# A nanobody against a bacterial DUF222 domain-containing protein

The nanobody covered a mostly helical surface of its target, a bacterial DUF222 domain-containing protein. An N-terminal helix offered small and aliphatic side chains among charged ones, and two helical stretches from further along the chain completed the site.

Target sequence: MARSVERMIGYGKLLADLAESGCPVCRGSVGAAARYLESLLWENVNDAEVREGLRRDHGFCREHSLALLQVAAARSEALGVAILYEDLLDHIEQEIVTVGASSRRRPSRSWLNMRSGPSCRACTVADDVAVNYLRIIATSEPDTDLDRHLGGAALCFPHFSRGLEIRGLDHERLEAVYLRGSVSIRAELRRLIDHADYRRADEPLGNEKDAWARAVHLVVGSPVYGAVAESGS

Starting nanobody: EVQLVESGGGLVQPGGSLRLSCAASGFTFSNYDMSWVRQAPGKGLEWVSYINDKGDVANYADSVKGRFTISRDNSKNTLYLQMNSLRAEDTASYYCARVHPVRPTIDVWGQGTLVTVSS

Predicted starting complex, target first:
Amino acid sequence: MARSVERMIGYGKLLADLAESGCPVCRGSVGAAARYLESLLWENVNDAEVREGLRRDHGFCREHSLALLQVAAARSEALGVAILYEDLLDHIEQEIVTVGASSRRRPSRSWLNMRSGPSCRACTVADDVAVNYLRIIATSEPDTDLDRHLGGAALCFPHFSRGLEIRGLDHERLEAVYLRGSVSIRAELRRLIDHADYRRADEPLGNEKDAWARAVHLVVGSPVYGAVAESGS
Amino acid sequence: EVQLVESGGGLVQPGGSLRLSCAASGFTFSNYDMSWVRQAPGKGLEWVSYINDKGDVANYADSVKGRFTISRDNSKNTLYLQMNSLRAEDTASYYCARVHPVRPTIDVWGQGTLVTVSS
Repeated sequence: MARSVERMIGYGKLLADLAESGCPVCRGSVGAAARYLESLLWENVNDAEVREGLRRDHGFCREHSLALLQVAAARSEALGVAILYEDLLDHIEQEIVTVGASSRRRPSRSWLNMRSGPSCRACTVADDVAVNYLRIIATSEPDTDLDRHLGGAALCFPHFSRGLEIRGLDHERLEAVYLRGSVSIRAELRRLIDHADYRRADEPLGNEKDAWARAVHLVVGSPVYGAVAESGS
Repeated sequence: EVQLVESGGGLVQPGGSLRLSCAASGFTFSNYDMSWVRQAPGKGLEWVSYINDKGDVANYADSVKGRFTISRDNSKNTLYLQMNSLRAEDTASYYCARVHPVRPTIDVWGQGTLVTVSS
């Protein structure tokens, strides 16, 4: 019973994220990461497990570190960041001193993880939401309410690809959802290109005028930074 | 202390209307998506409706779509459910629910308000 309601809450969140253009999985996952970072700054800066995790990971990946700055700026609040980073910088300084004293020691795994790309606690939060949404999308049936909402969606290629990694999902359904959005955007791009050949058509462009940007996001997903900024303004 | 308190339930005839209210306190209401969930006697929980934090996007279970309207007034910290064209199968306890900001779960429940639809 509780799991049934949980699935429907996820369904409701997905439907809310489908109300705007772009990839609903990006919107949900980026939003969840942003809310996690907000909760961290307002409620968890002194939590020992949180601090230990941040020390181990040298904070967040580049993208979520930049998102943290946007979250802090949107609230005009720097104190949470200052508290976390005073501790973090002290920790990194002590690691440097320890490495220097050892002369032959290799940098810690946390040091190397900052160089290897996104793999941080906020990434995990975002991925958990993405997986939940992909499960719901993969179970959608034609001519259901969810399918009708998905008709305007543009599941991005990275999240489509993520869905192919999840065992037990209907990969053909995910493919159908992705291809439907991709074909639609490509048609809009063709119309935009054709319109530009005459420079001044009497007909105003509709949805096609931003198709170029939507196509870029279809291929790479929404940026963590840009999605947070859009939500705030 | 975080609280959700429902009101407005009662006995109503089929085809009638009721408006449920949920007063929120102890948290910043406008930061949370909200939901209505119901439980018919002897049955499991059934999701009814969802509304985002701004109140500009709402969605509904198929069983209530077109008859129920979720809304919120962030200035009054209140969530609403307008129920029209009520049917016997709508008889249930209705719970106001705060959606967890990160996970697709409910982290705060109200105590519920009983709606009985009978002739």

All structures and binding outcomes here were predicted by computer, not measured. Residues are numbered sequentially along each chain, not by an antibody scheme.

At the start, the binder's framework, CDR2 and part of CDR3 lay along the target helix from Val5 to Ala19, while the CDR3 tip reached target Arg35, Tyr36 and Val125. Each mutant was made from, and compared with, the parent sequence, meaning the best binder so far.

## Mutant 1

Asn59→Glu with Arg103→Ser was predicted to be severely damaging. In CDR2, Asn59 had hydrogen-bonded to the backbone of target Gly12 and rested against Leu15, whereas Arg103 in CDR3 had no stable partner. Glutamate lacks the amide's donor and brings charge to a nonpolar patch, a plausible cost, but no reliable complex emerged to confirm it.

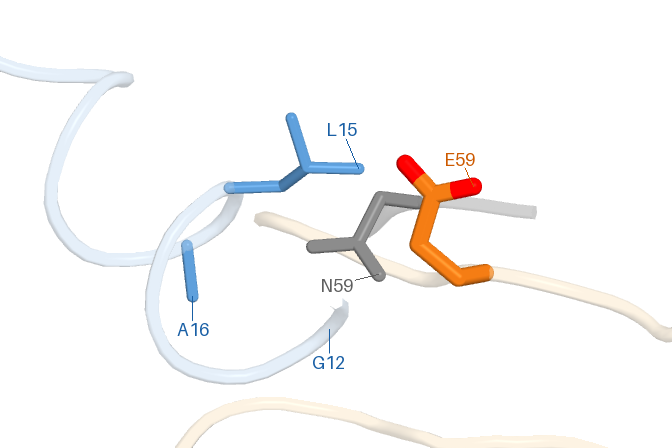
Asn59→Glu near target Gly12, Leu15 and Ala16, with the old side chain gray, the new one orange and target residues blue. Each close-up shows one of several predicted models, with close polar atoms joined by dashes; the description keeps to bonds found in a majority of the models.

## Mutant 2

With Ser35→Asp and Arg103→Thr, predicted affinity was far lower. Binder Ser35, in CDR1, had only grazed target Ile9, and binder Arg103 had no lasting contact to lose. The mutant could not be placed confidently, so a penalty for charge near that isoleucine remained a guess.

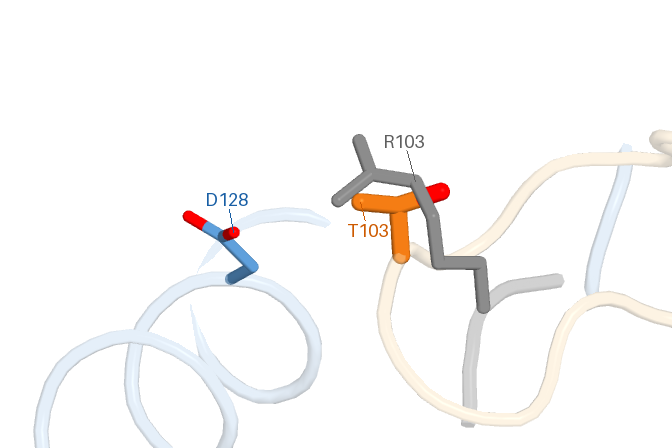
Arg103→Thr with target Asp128.

## Mutant 3

Asp33→Tyr and Asn59→Leu lowered predicted affinity. Tyr33 in CDR1 lay against target Lys13, and binder Leu59 covered target Tyr11, Gly12 and Leu15. The added packing, and new hydrogen bonds elsewhere, may not have repaid the loss of an acid near the lysine and of the bond to the glycine backbone.

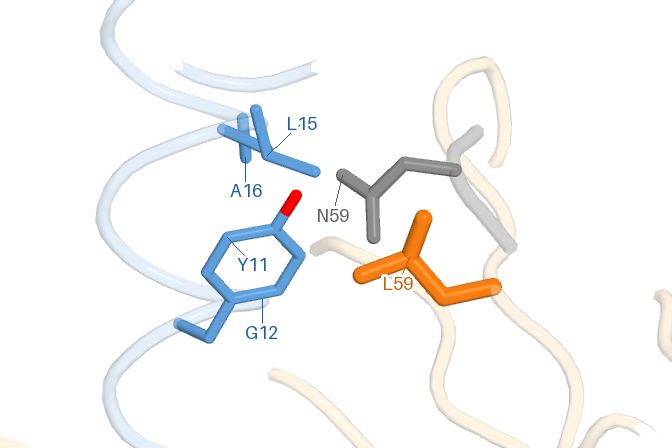
Asn59→Leu beside target Tyr11, Gly12, Leu15 and Ala16.

## Mutant 4

The combination of Ser35→Gly, Asn59→Trp and Val102→Ile was predicted to be damaging. Binder Trp59 spread over target Met8, Tyr11 and Leu15 but gave up the Gly12 hydrogen bond. Binder Ile102 added target Ala32, while the new glycine held no contact. Binder Val57 and Val99 each lost some packing, so the bulkier residues may have disturbed the fit.

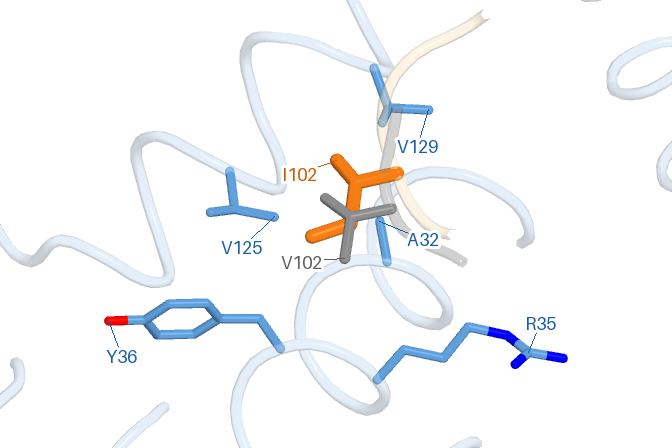
Val102→Ile among target Ala32, Arg35, Tyr36 and Val125.

## Mutant 5

For Asn31→Asp with Asn59→Asp, predicted affinity was lower. Position 31 in CDR1 lost its faint contact with target Arg75, and binder Asp59 kept target Leu15 but lost the bond to Gly12. A salt bridge appeared between binder Lys54 and target Glu20, apparently too little to compensate.

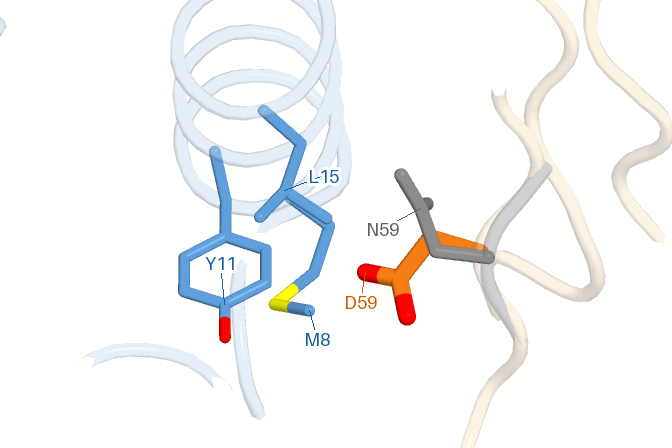
Asn59→Asp near target Met8, Tyr11 and Leu15, with the old binder superposed on the new pose.

## Mutant 6

Val99→Gly and Pro101→Lys, both in CDR3, sharply reduced predicted affinity. The valine had sat against target Ile9 and Lys13, and the proline's backbone had hydrogen-bonded to target Arg35. No dependable pose was found. The substitutions probably loosened the loop, and the new lysine may have been repelled by the arginine.

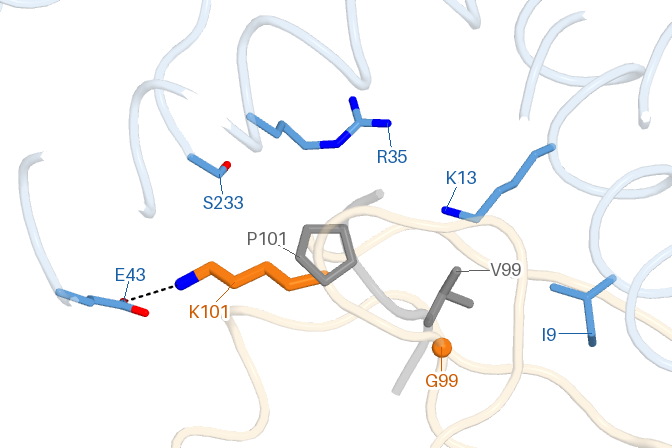
Pro101→Lys and Val99→Gly with target Ile9, Lys13 and Arg35.

## Mutant 7

Phe27→Tyr with Tyr50→Phe was predicted to be advantageous, and both entered the parent sequence. Position 27 in CDR1 made no steady contact in either form. In CDR2, Phe50 stayed on target Gly12 and Lys13 but left Ala16. The backbone of binder His100 gained a hydrogen bond to target Lys13, while binder Asn59 lost its own to target Gly12. Dropping the hydroxyl may have helped the ring settle on the helix, although neither substitution was tested alone.

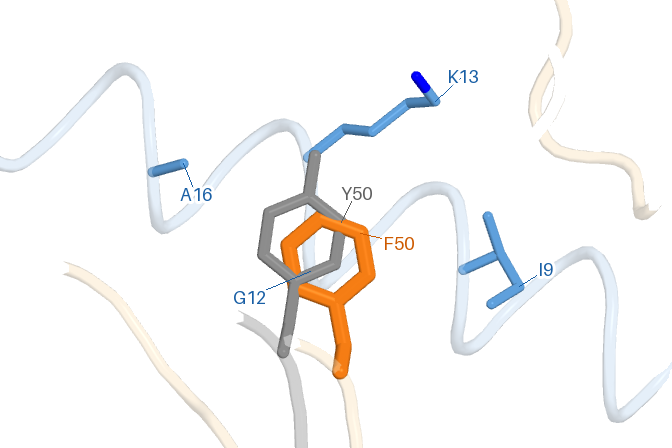
Tyr50→Phe against target Ile9, Gly12, Lys13 and Ala16.

## Mutant 8

Asp33→Ile, Asp53→Ser and Asn59→Ser together gave much lower predicted affinity. In the parent sequence, binder Asp33 now formed a salt bridge with target Lys13, binder Asn59 touched target Leu15, and Asp53 in CDR2 had no regular partner. Losing the bridge was a likely cost, but the mutant yielded no trustworthy complex to inspect.

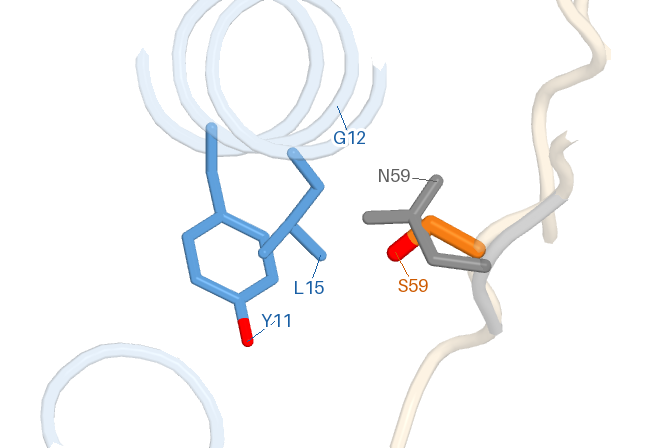
Asn59→Ser near target Tyr11, Gly12 and Leu15, with the mutant superposed on the earlier pose.

## Mutant 9

Asn52→Pro and Ile106→Ala were predicted to be tolerated, with no clear gain, so the parent sequence stayed. Both were peripheral: position 52 in CDR2 skimmed target Ala16 before and after, and position 106 in CDR3 went from brushing target Val5 to brushing Ile9. Elsewhere, contacts gained by CDR2 may have balanced those lost by CDR3.

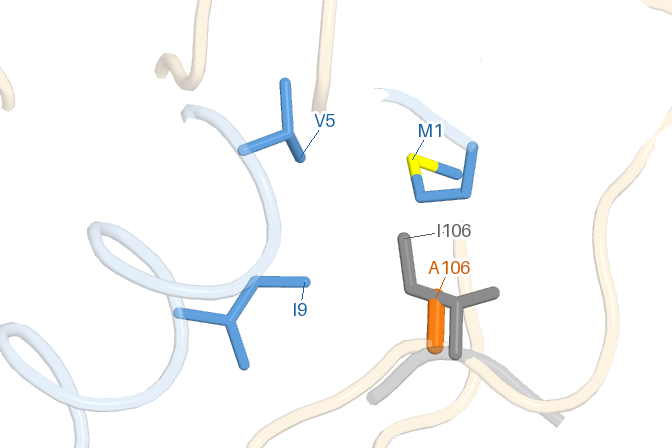
Ile106→Ala with target Met1, Val5 and Ile9.

## Mutant 10

Pairing Asn59→Gly with Pro104→Arg was predicted to be highly damaging. It removed the side chains that had met target Leu15 and Ile9, respectively, and left the binding mode uncertain. Arginine plausibly made a poor replacement for a rigid, nonpolar CDR3 residue lying on an isoleucine.

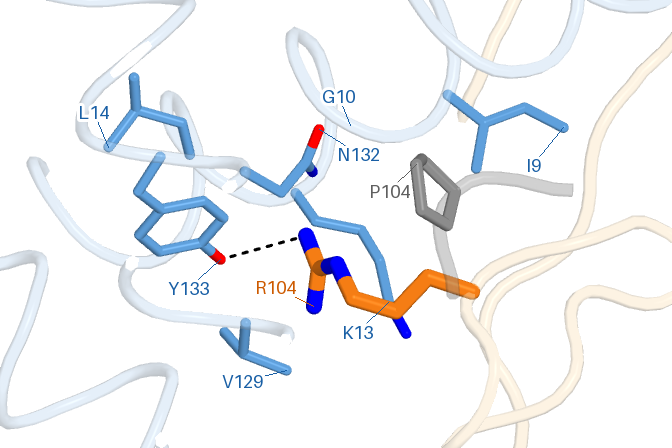
Pro104→Arg among target Ile9, Gly10, Lys13 and Asn132.

## Mutant 11

After Asp33→Gly and Pro101→Leu, predicted affinity fell steeply. The aspartate had paired with target Lys13, and the proline's backbone had bonded to target Arg35. No convincing pose remained. Leucine could in principle make the same backbone bond, which cast suspicion on the missing salt bridge or on added loop flexibility.

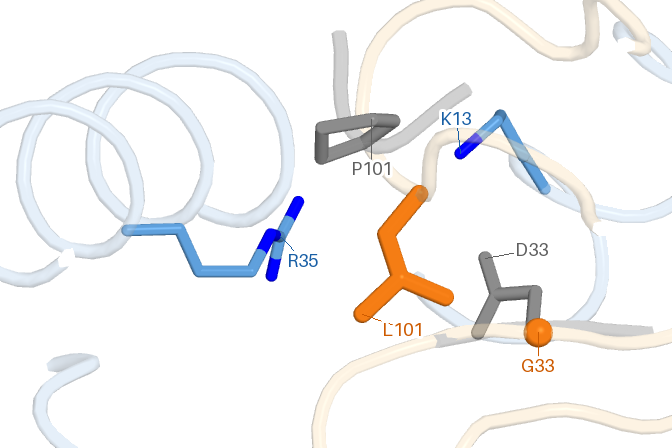
Pro101→Leu and Asp33→Gly near target Lys13 and Arg35, with the mutant superposed on the earlier pose.

## Mutant 12

With Asn59→Ile and Pro101→Tyr, predicted affinity was higher, and both were carried forward. Binder position 59 moved from target Leu15 to Tyr11 and Gly12. Binder Tyr101 traded the backbone hydrogen bond for packing across target Arg35, Tyr36 and Ser39, and binder Asp53 gained a salt bridge to that arginine. Broader coverage of this second helix may have helped, but its share could not be separated from the isoleucine's.

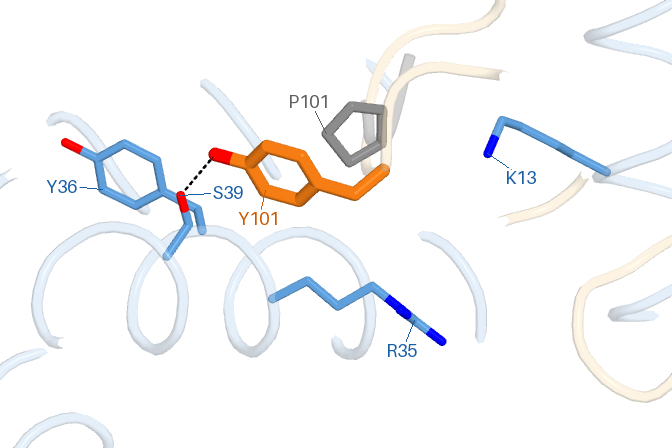
Pro101→Tyr with target Lys13, Arg35, Tyr36 and Ser39.

## Mutant 13

Tyr32→Leu plus Tyr101→Phe was predicted to be damaging. Position 32 in CDR1 lost a glancing contact with target Glu43. Binder Phe101 kept target Arg35 and Ser39 and recovered the backbone bond, but it left target Tyr36, and the salt bridge from binder Asp53 disappeared. Either tyrosine could have been supporting that arrangement.

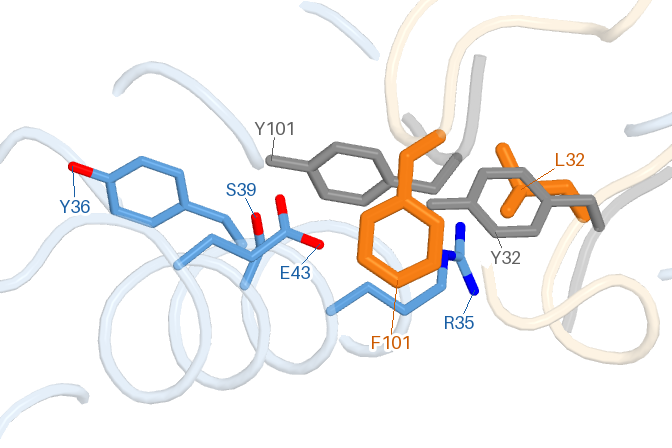
Tyr101→Phe and Tyr32→Leu with target Arg35, Tyr36, Ser39 and Glu43.

## Mutant 14

Asn31→Tyr and Asp53→Arg left predicted affinity essentially unchanged and were not kept. Binder Arg53 put a like charge beside target Arg35 in place of the salt bridge. Binder Tyr31 gave up a backbone bond to the same arginine, but hydrogen-bonded to target Arg75 and lay against it and Ser233. The gains and losses may have cancelled.

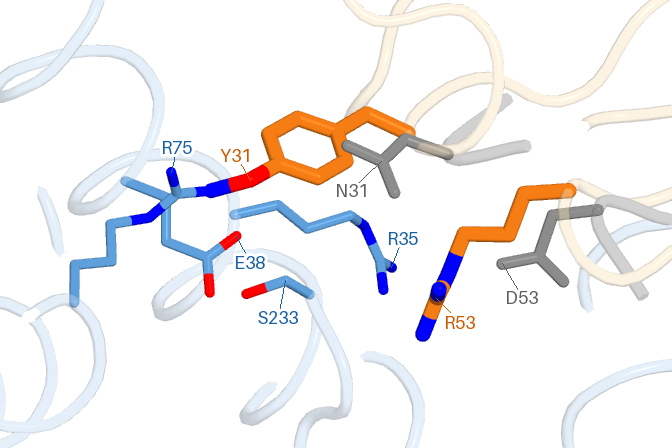
Asn31→Tyr and Asp53→Arg with target Arg35, Glu38, Arg75 and Ser233.

## Mutant 15

Phe50→Tyr with Val99→Glu was predicted to be strongly damaging. Both binder positions lost contact with target Ile9, the tyrosine regained target Ala16, and the nanobody shifted on the helix. Since the starting design had accommodated this tyrosine, the likelier cause was a carboxylate replacing valine at a hydrophobic contact.

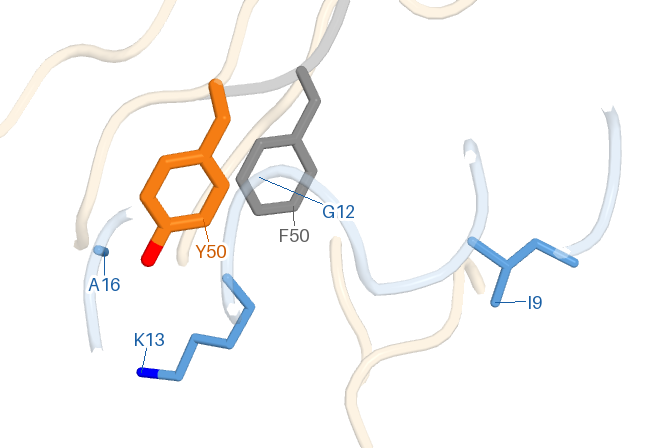
Phe50→Tyr against target Ile9, Gly12, Lys13 and Ala16.

## Mutant 16

Tyr101→Gln, Val102→Trp and Arg103→Trp raised predicted affinity, and all were retained. Binder Gln101 touched only target Arg35, but binder Trp102 spanned target Arg35, Tyr36 and Ser39 as well as the valine's former partners, Ala32 and Val125. Where binder Arg103 had merely grazed target Lys13, tryptophan lay on target Val125 and Asp128. The large rings seemed to bridge the two helical stretches, though the gain belonged to the substitutions jointly.

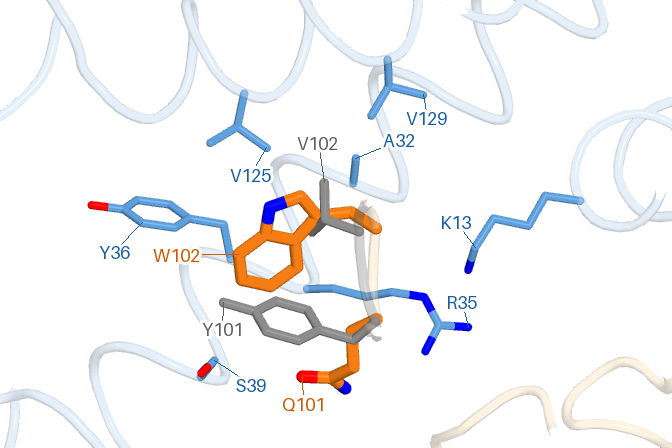
Val102→Trp and Tyr101→Gln among target Ala32, Arg35, Tyr36, Ser39 and Val125.

## What the predictions favored

Mutant 16 was the best design, with a confidently modelled interface and far higher predicted affinity than the start. It carried Phe27→Tyr, Tyr50→Phe, Asn59→Ile, Pro101→Gln, Val102→Trp and Arg103→Trp.

Final nanobody: EVQLVESGGGLVQPGGSLRLSCAASGYTFSNYDMSWVRQAPGKGLEWVSFINDKGDVAIYADSVKGRFTISRDNSKNTLYLQMNSLRAEDTASYYCARVHQWWPTIDVWGQGTLVTVSS

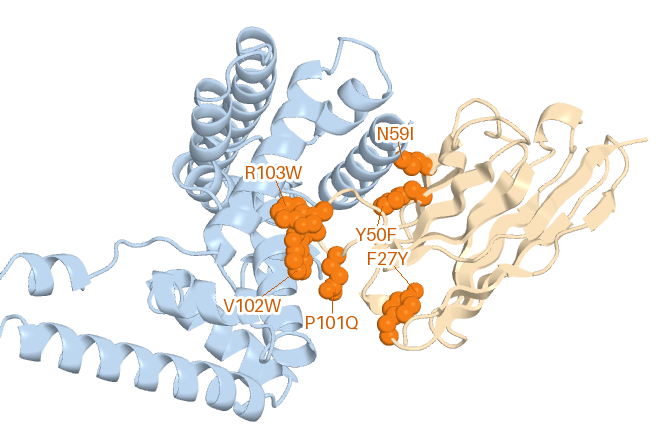
The final complex, with the target pale blue, the binder pale orange and side chains that differ from the start as orange spheres.

Because substitutions always came in groups, preferences at single positions were inferences. Along the target's N-terminal helix, the predictions favored a nonpolar binder face of Trp47, Phe50, Val57 and Ile59, with Val99, Pro104 and Ile106 gathered around target Ile9. They also favored an acid at binder position 33 to pair with target Lys13, joined by the backbone of binder His100. At the CDR3 tip they favored aromatic coverage of target Arg35, Tyr36 and Ser39, extended to target Val125 and Asp128 by binder Trp102 and Trp103.

The predictions argued against removing binder Asp33, placing glycine or glutamate at 99, or introducing charge at binder positions 35, 59, 101 or 104. Hydrophobicity at 59 was no guarantee either: mutants with leucine or tryptophan there had lower predicted affinity, and isoleucine was the only replacement to appear in an improved design.